# Designing an antibody Fv against a Chloroflexota glutathione S-transferase

The target is a glutathione S-transferase from Chloroflexota, possibly a single domain of it: MGEYRPASLAVEGFIHASLPGQVLGVANRFYAGRQDLLLLWIDPQRLRPTIRYELADGDLFPHLYGALNLEAVLAVVSFQPDADGIFRRLPPGA

The starting Fv, numbered sequentially along each chain: VH: EVQLQQSGAELVKAGASVKLSCPASGLRDDSYLMHWVKQRPEQGLEWIGRINISKGDTKFDPKFQGKATITADTSSNTAYLQLSSLTSEDTAVYYCARAYHIHFDYWGQGTTLTVSS VL: DIQMTQSSSSFSVSLGDRVTITCKATEDIEFYLAWYQQKPGSAPRLLISGASVLYTGVPSRFSGSGSGKDYTLSITSLQTEDVATYYCQQIYKLPLTFGGGTKLEIK

Here is the predicted structure of the unmutated complex.
Amino acid sequence: MGEYRPASLAVEGFIHASLPGQVLGVANRFYAGRQDLLLLWIDPQRLRPTIRYELADGDLFPHLYGALNLEAVLAVVSFQPDADGIFRRLPPGA
Amino acid sequence: EVQLQQSGAELVKAGASVKLSCPASGLRDDSYLMHWVKQRPEQGLEWIGRINISKGDTKFDPKFQGKATITADTSSNTAYLQLSSLTSEDTAVYYCARAYHIHFDYWGQGTTLTVSS
Amino acid sequence: DIQMTQSSSSFSVSLGDRVTITCKATEDIEFYLAWYQQKPGSAPRLLISGASVLYTGVPSRFSGSGSGKDYTLSITSLQTEDVATYYCQQIYKLPLTFGGGTKLEIK
């Protein structure tokens, strides 16, 4: 019933998302050392907003043009870096 | 290599309009935001607004609505800032800055605008 | 609108000093905070994103910390090239807003 509207939706007009293989790179580039992250596993077939795969910094990334409807969220898990602040492993998914 | 090569300095009379350009080279991204920032002499930085280069949608600080228009040409990867009804308060350096993931990682060198009476 | 306040407009500093610059937001900005360095005649340069993440190519003597409304930029072992004006920026809500800047000057 609910939806998620992060700052990027208001500021940029879309939500930044990642494919599983892109997550660690993004985490280390933008969130290195953060201990408070949650990883949301999303079913793209349940998403209401338009997904566009757009070239950014040499890779195609999914961008959600609209709020994330919570029915699309399969799991929410804690996402922790290693002791040195580097993210090296994905937590188990849904 | 990313470069934002802003247009050259402008001297313009009060009451006129001016259009500043920010061509980007070295960017191959389909989606990024171009922001415009004003800096008056010996003053801080002031956000004007931004455009999504590929989609054309804009957002502005309310203080600049009616003053500023932001457009883009996707074929040349160029953003534009148009300022209307110029006054001495518009005399400033104007920067374009690329944003992806919200923060401004590439900045143009700035264009100095001088508004004469 | 979210206002960003940098409590000091300038610091007189000596080479090798540890310098701490503060930035306060009028509401919780949830780590959506960037720091920029600007030298006279040049555009701002991104130093820190996400309150604490060092941008590529920025020397490790720079660091950022904070949460909620209160954020800091630290420079350890100040170098001559660090003499500049430093701005914080909230990137949490539109309109985006900058702090008033903090200028470092050599004694």

The structures here are computed, so every effect on binding is a prediction and not a measurement.

## Trial 1: heavy-chain R50I

Q: Heavy-chain R50, in CDR-H2, hydrogen bonds to the backbone of target V11. What does R50I do to predicted recognition of the target?

A: Recognition suffers badly, and the starting design remains the incumbent, the best design so far. The variant cannot be placed reliably on the target. Isoleucine has neither the reach of arginine nor its hydrogen bond donors, so an important anchor is probably lost.

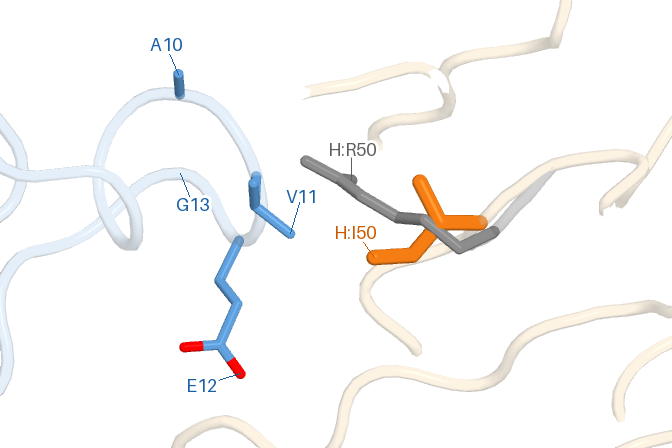
Heavy-chain R50I, laid onto the earlier design's pose near target V11 and E12, with the old side chain gray, the new one orange and target residues blue. The close-ups each come from a single predicted structure, whose polar contacts are dashed; the text counts only contacts that most of the models share.

## Trial 2: heavy-chain Y100F

Q: In CDR-H3, heavy-chain Y100 rests against target H16, A56 and H63 and hydrogen bonds to H63. If the Y100F variant were built, would we expect it to beat the incumbent?

A: Probably not; it would fall short. The ring now lies against target R29, F30, A56 and D57. Heavy-chain H101 also loses its backbone hydrogen bond to target E12, and heavy-chain H103 leaves target F30. Only a hydroxyl has been removed, which suggests that its bond to H63 holds the ring, and the loop around it, in position.

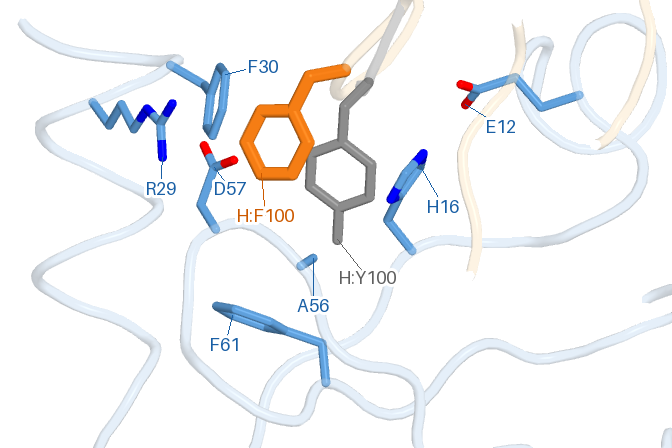
Heavy-chain Y100F, with target H16, R29, F30, A56 and D57.

## Trial 3: light-chain V53M

Q: Light-chain V53, in CDR-L2, touches the aromatic pair F30 and Y31 on the target. Is V53M a help, a hindrance or neither for predicted binding?

A: A hindrance, so the incumbent stays. Methionine keeps both contacts and reaches target A32, while heavy-chain K55 and I102 pick up target R52 and V11, respectively. These gains do not explain the decline. Perhaps compact valine fits here at less cost than a long, flexible side chain.

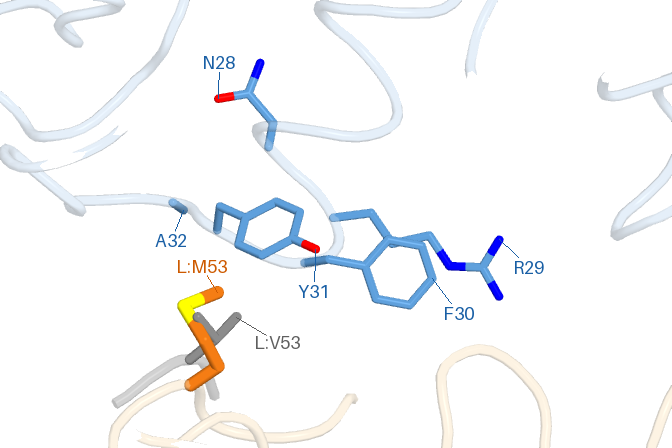
Heavy-chain partners aside, light-chain V53M is shown with target F30, Y31 and A32.

## Trial 4: heavy-chain L33Y

Q: Heavy-chain L33, in CDR-H1, sits against E12 on a target helix. In which direction does L33Y move predicted binding?

A: Sharply downward, and the substitution is dropped. No dependable binding arrangement emerges. Tyrosine could in principle hydrogen bond to glutamate, but its ring may be too large for the space beside target E12.

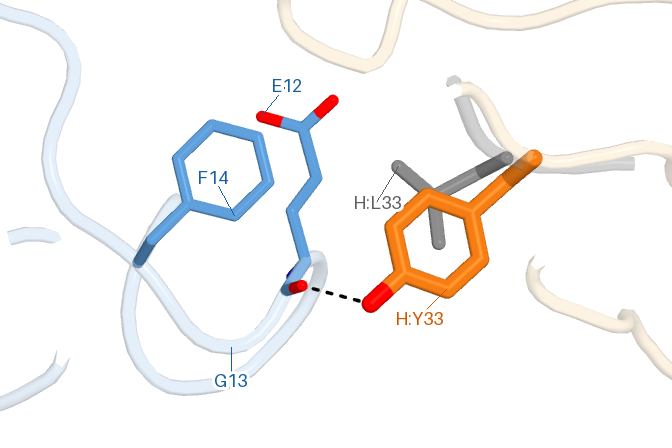
Heavy-chain L33Y, with target E12, G13 and F14.

## Trial 5: heavy-chain L33R and I102R

Q: Heavy-chain L33 touches target E12. Heavy-chain I102, in CDR-H3, touches target S8 and E12 and hydrogen bonds to E12 through its own backbone. Is a variant with both L33R and I102R predicted to outperform the incumbent?

A: No, it underperforms by a wide margin and is set aside. Its position on the target is uncertain. Arginines beside a glutamate might promise salt bridges, but they also need room and are costly to bury. Either substitution, or both, could be responsible.

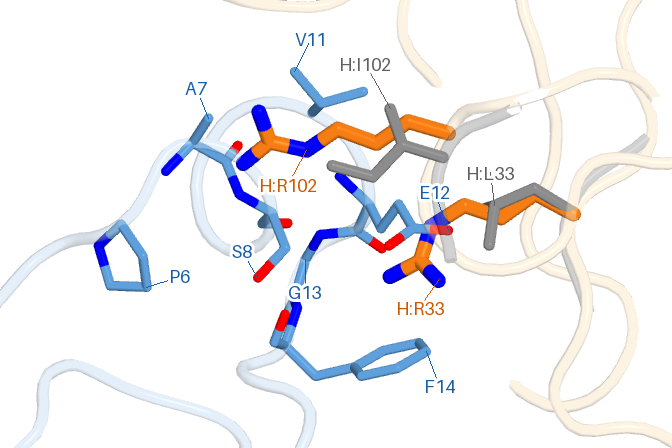
Heavy-chain L33R and I102R, laid onto the earlier design's pose near target S8, V11, E12 and F14.

## Trial 6: light-chain S52E and V53W

Q: In CDR-L2, light-chain S52 has no consistent contact with the target, while V53 meets target F30 and Y31. How do S52E and V53W together affect predicted recognition?

A: Recognition suffers greatly, and the incumbent stands. The modelled complex has no trustworthy orientation. Crowding by tryptophan would agree with the methionine result at this position, but the new negative charge cannot be ruled out as a cause.

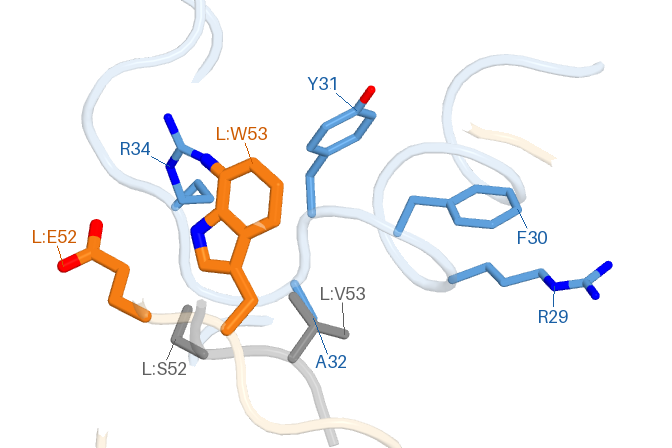
Light-chain S52E and V53W, with target R29, F30, Y31 and R34.

## Trial 7: heavy-chain H103R

Q: Heavy-chain H103, in CDR-H3, leans on target F30. Would an H103R variant be expected to bind better than the incumbent?

A: Most likely, yes, and it becomes the new incumbent. Arginine keeps the F30 contact. Elsewhere, heavy-chain S31 gains a backbone-to-backbone hydrogen bond with target L55, and heavy-chain Y100 reaches target D57. A positive side chain can interact favorably with the face of an aromatic ring, which may help seat the neighboring loops.

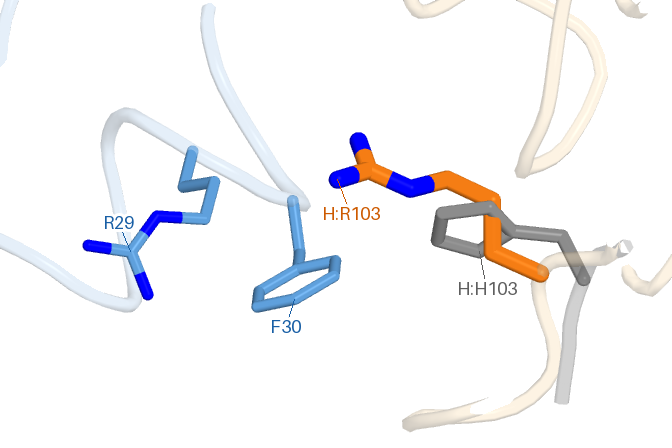
Heavy-chain H103R, with target R29 and F30.

## Trial 8: heavy-chain R103E

Q: Heavy-chain R103 now lies against target F30, with target R29 nearby. What is the verdict on R103E for predicted binding: help, hindrance or neither?

A: A major hindrance, so R103 is kept. Glutamate still touches F30, but both gains of the previous trial vanish, as does a hydrogen bond from heavy-chain H101 to target H16. The nearby R29 does not rescue it. The order of arginine, then histidine, then glutamate suggests a preference for positive charge, perhaps because of the F30 ring or the target's generally acidic character.

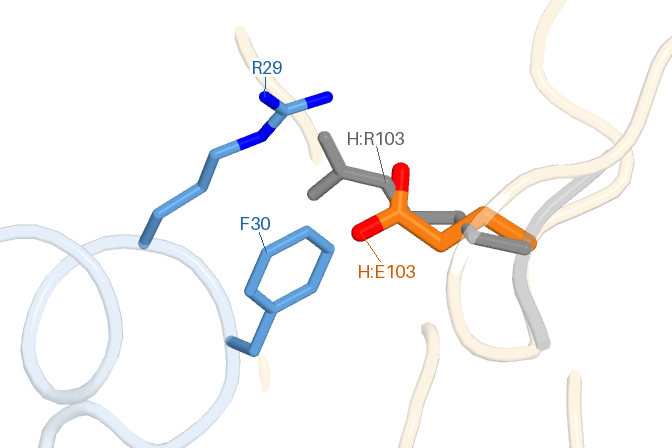
Heavy-chain R103E, with target R29 and F30.

## Trial 9: heavy-chain D29S

Q: Heavy-chain D29, in CDR-H1, contacts target L55 and A56 and hydrogen bonds to the backbone of target D57, close to that residue's negative side chain. Which way does predicted binding go with D29S?

A: Upward: binding improves, and D29S joins H103R in the incumbent. Serine keeps the bond to the D57 backbone and also bonds to its side chain. Heavy-chain R28 settles against target G58 and pairs its backbone with D57 and G58, although heavy-chain Y100 gives up its D57 contact and a hydrogen bond to target H16. Trading repulsion between aspartates for a hydrogen bond probably lets CDR-H1 draw closer.

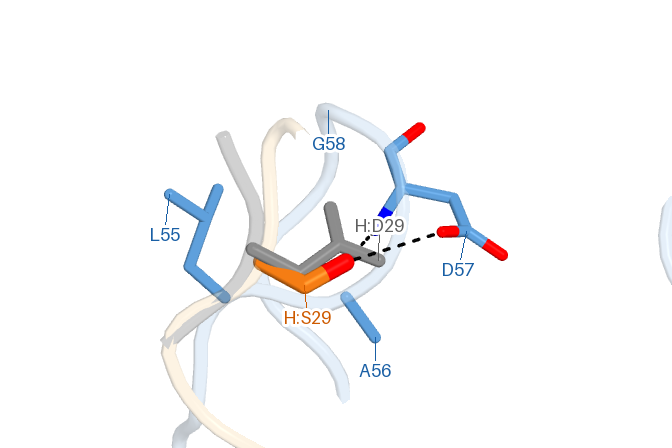
Heavy-chain D29S, with target L55, A56, D57 and G58.

## Trial 10: heavy-chain I102L and light-chain I91V

Q: Heavy-chain I102 covers target S8, V11 and E12, with its backbone bonded to E12. Light-chain I91, in CDR-L3, only grazes V11. Does combining I102L with I91V outperform the incumbent in predicted binding?

A: Yes, it outperforms, and both substitutions are carried forward. Leucine keeps the old contacts and adds target A7, while valine brushes A7 and V11. Heavy-chain H101 loses hydrogen bonds to target H16 and Y31. A better nonpolar fit around the target helix may outweigh that loss, though the credit cannot be assigned to either substitution alone.

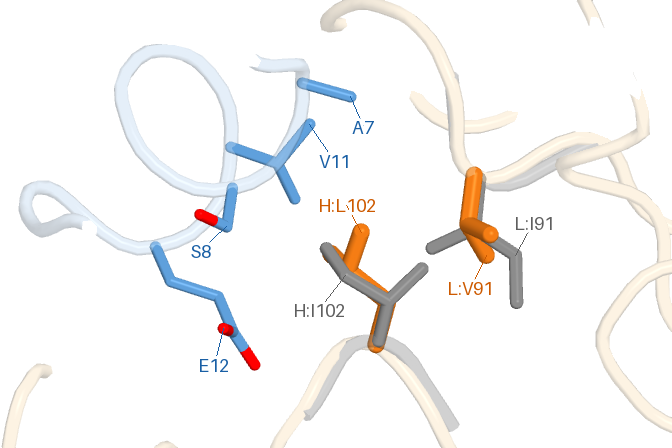
Heavy-chain I102L and light-chain I91V, with target A7, S8, V11 and E12.

## Trial 11: heavy-chain D30T and L33T

Q: Heavy-chain D30 touches target L55 and pairs backbones with it, and heavy-chain L33 now contacts target E12 and F14. What effect do D30T and L33T have on predicted recognition?

A: Recognition looks essentially the same, so neither is adopted. T30 keeps only the backbone bond, and T33 touches E12 but no longer F14. New hydrogen bonds link heavy-chain S31 to target H63, heavy-chain N52 to the target E12 backbone, and heavy-chain S54 to target Y65. These may offset the lost packing.

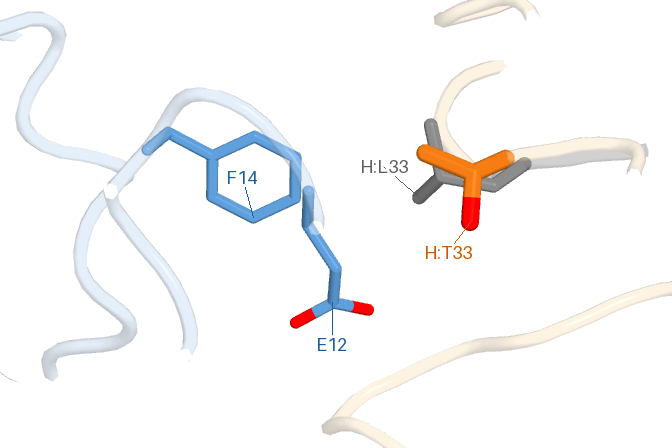
Heavy-chain L33T, with target E12 and F14.

## Trial 12: light-chain L96I

Q: Light-chain L96, in CDR-L3, rests on target V11. If L96I were made, would it be expected to beat the incumbent?

A: Probably not; they would be even, and L96 stays. Isoleucine meets V11 only lightly. Heavy-chain H101 regains its hydrogen bonds to target H16 and Y31 but loses its packing against Y31. Since light-chain L94 and heavy-chain L102 also cover V11, a looser fit here may cost little.

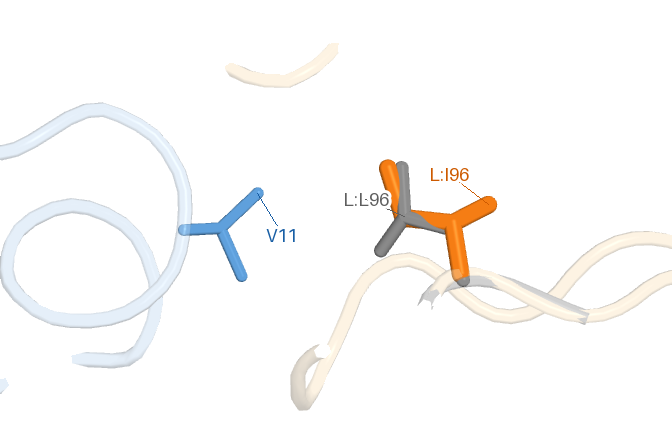
Light-chain L96I, with target V11.

## Trial 13: heavy-chain S31G

Q: Heavy-chain S31 touches and hydrogen bonds to E54 on a target strand, and pairs its backbone with target L55. Does S31G help predicted binding, hinder it or do neither?

A: It hinders, and serine is retained. Glycine makes only faint contact with target F14, E54, L55 and H63. Heavy-chain D30 picks up E54, but heavy-chain R28 loses its backbone bonds to target D57 and G58. Removing the hydroxyl and adding flexibility probably loosens this whole stretch of CDR-H1.

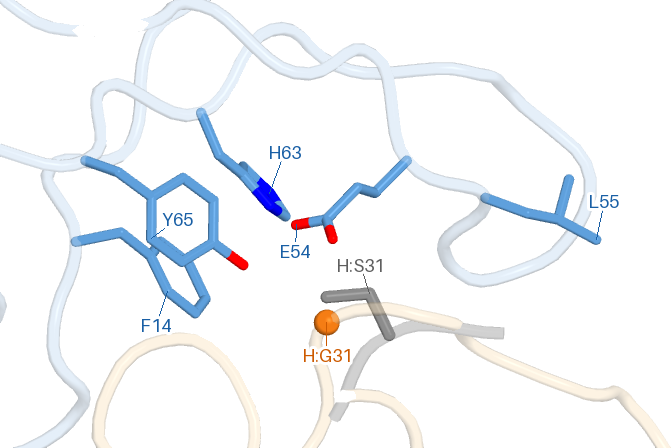
Heavy-chain S31G, with target F14, E54, L55 and H63.

## Trial 14: light-chain L96V

Q: Light-chain L96 still sits against target V11. In which direction does L96V shift predicted binding?

A: In neither direction, and the incumbent is unchanged. Valine, like isoleucine, just skims V11. Together the two variants suggest that close packing is optional here, at least among aliphatic side chains.

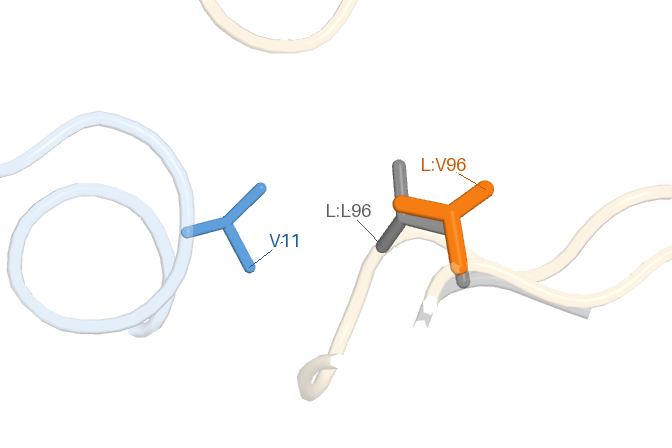
Light-chain L96V, with target V11.

## Trial 15: heavy-chain L33I

Q: Heavy-chain L33 lies against target E12 and F14. Is the L33I variant predicted to outperform the incumbent?

A: No, they perform alike, and leucine remains. Isoleucine keeps E12 and lets go of F14, as threonine did, so the F14 contact seems dispensable. Set beside the tyrosine and arginine variants, this points to a size limit more than a need for leucine itself.

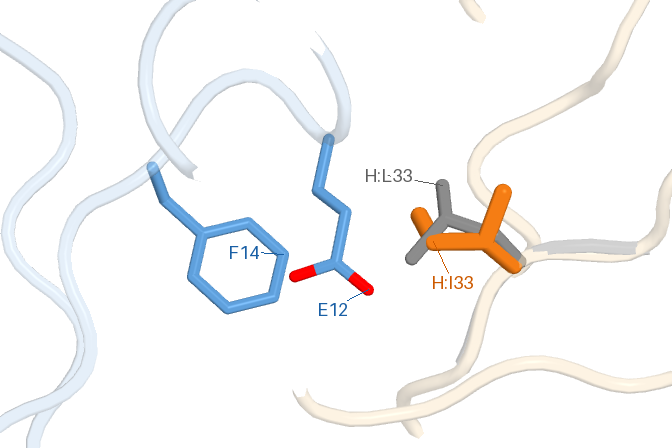
Heavy-chain L33I, with target E12 and F14.

## The best design and what the target favors

The best design comes from trial 10. It carries heavy-chain D29S, I102L and H103R with light-chain I91V, has a confidently modelled interface, and is predicted to bind far better than the starting Fv.

Its sequence is: VH: EVQLQQSGAELVKAGASVKLSCPASGLRSDSYLMHWVKQRPEQGLEWIGRINISKGDTKFDPKFQGKATITADTSSNTAYLQLSSLTSEDTAVYYCARAYHLRFDYWGQGTTLTVSS VL: DIQMTQSSSSFSVSLGDRVTITCKATEDIEFYLAWYQQKPGSAPRLLISGASVLYTGVPSRFSGSGSGKDYTLSITSLQTEDVATYYCQQVYKLPLTFGGGTKLEIK

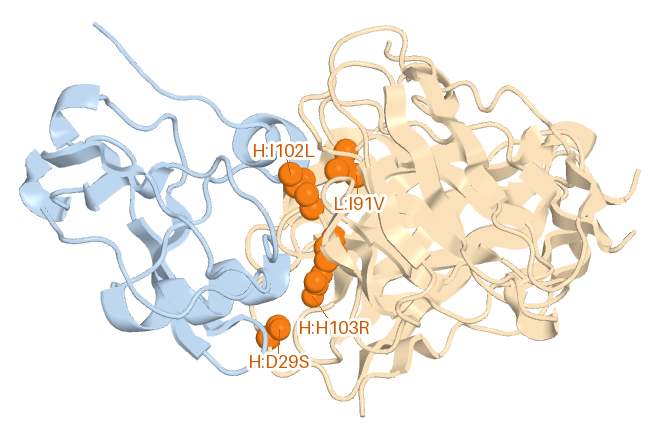
The whole final complex, with the target pale blue, the binder pale orange and the side chains that differ from the start as orange spheres.

Along target E54 to G58, the predictions favor backbone pairing with heavy-chain residues 28 to 31, supported by small hydroxyl side chains: S29 for target D57 and S31 for target E54. Aspartate at 29 and glycine at 31 both do less well.

Around target A7 to E12, they favor keeping heavy-chain R50 for its bond to the V11 backbone, with moderately sized aliphatic residues nearby, including heavy-chain L102 paired with light-chain V91. Light-chain 96 accepts leucine, isoleucine or valine. Heavy-chain 33 is best kept uncharged and no larger than leucine.

At target H63, the predictions favor the hydroxyl of heavy-chain Y100. At target F30, they favor arginine at heavy-chain 103 and compact valine at light-chain 53. The main things to avoid are removing the polar anchors, placing an acid at heavy-chain 103, and adding bulk beside target E12 or the F30 and Y31 pair.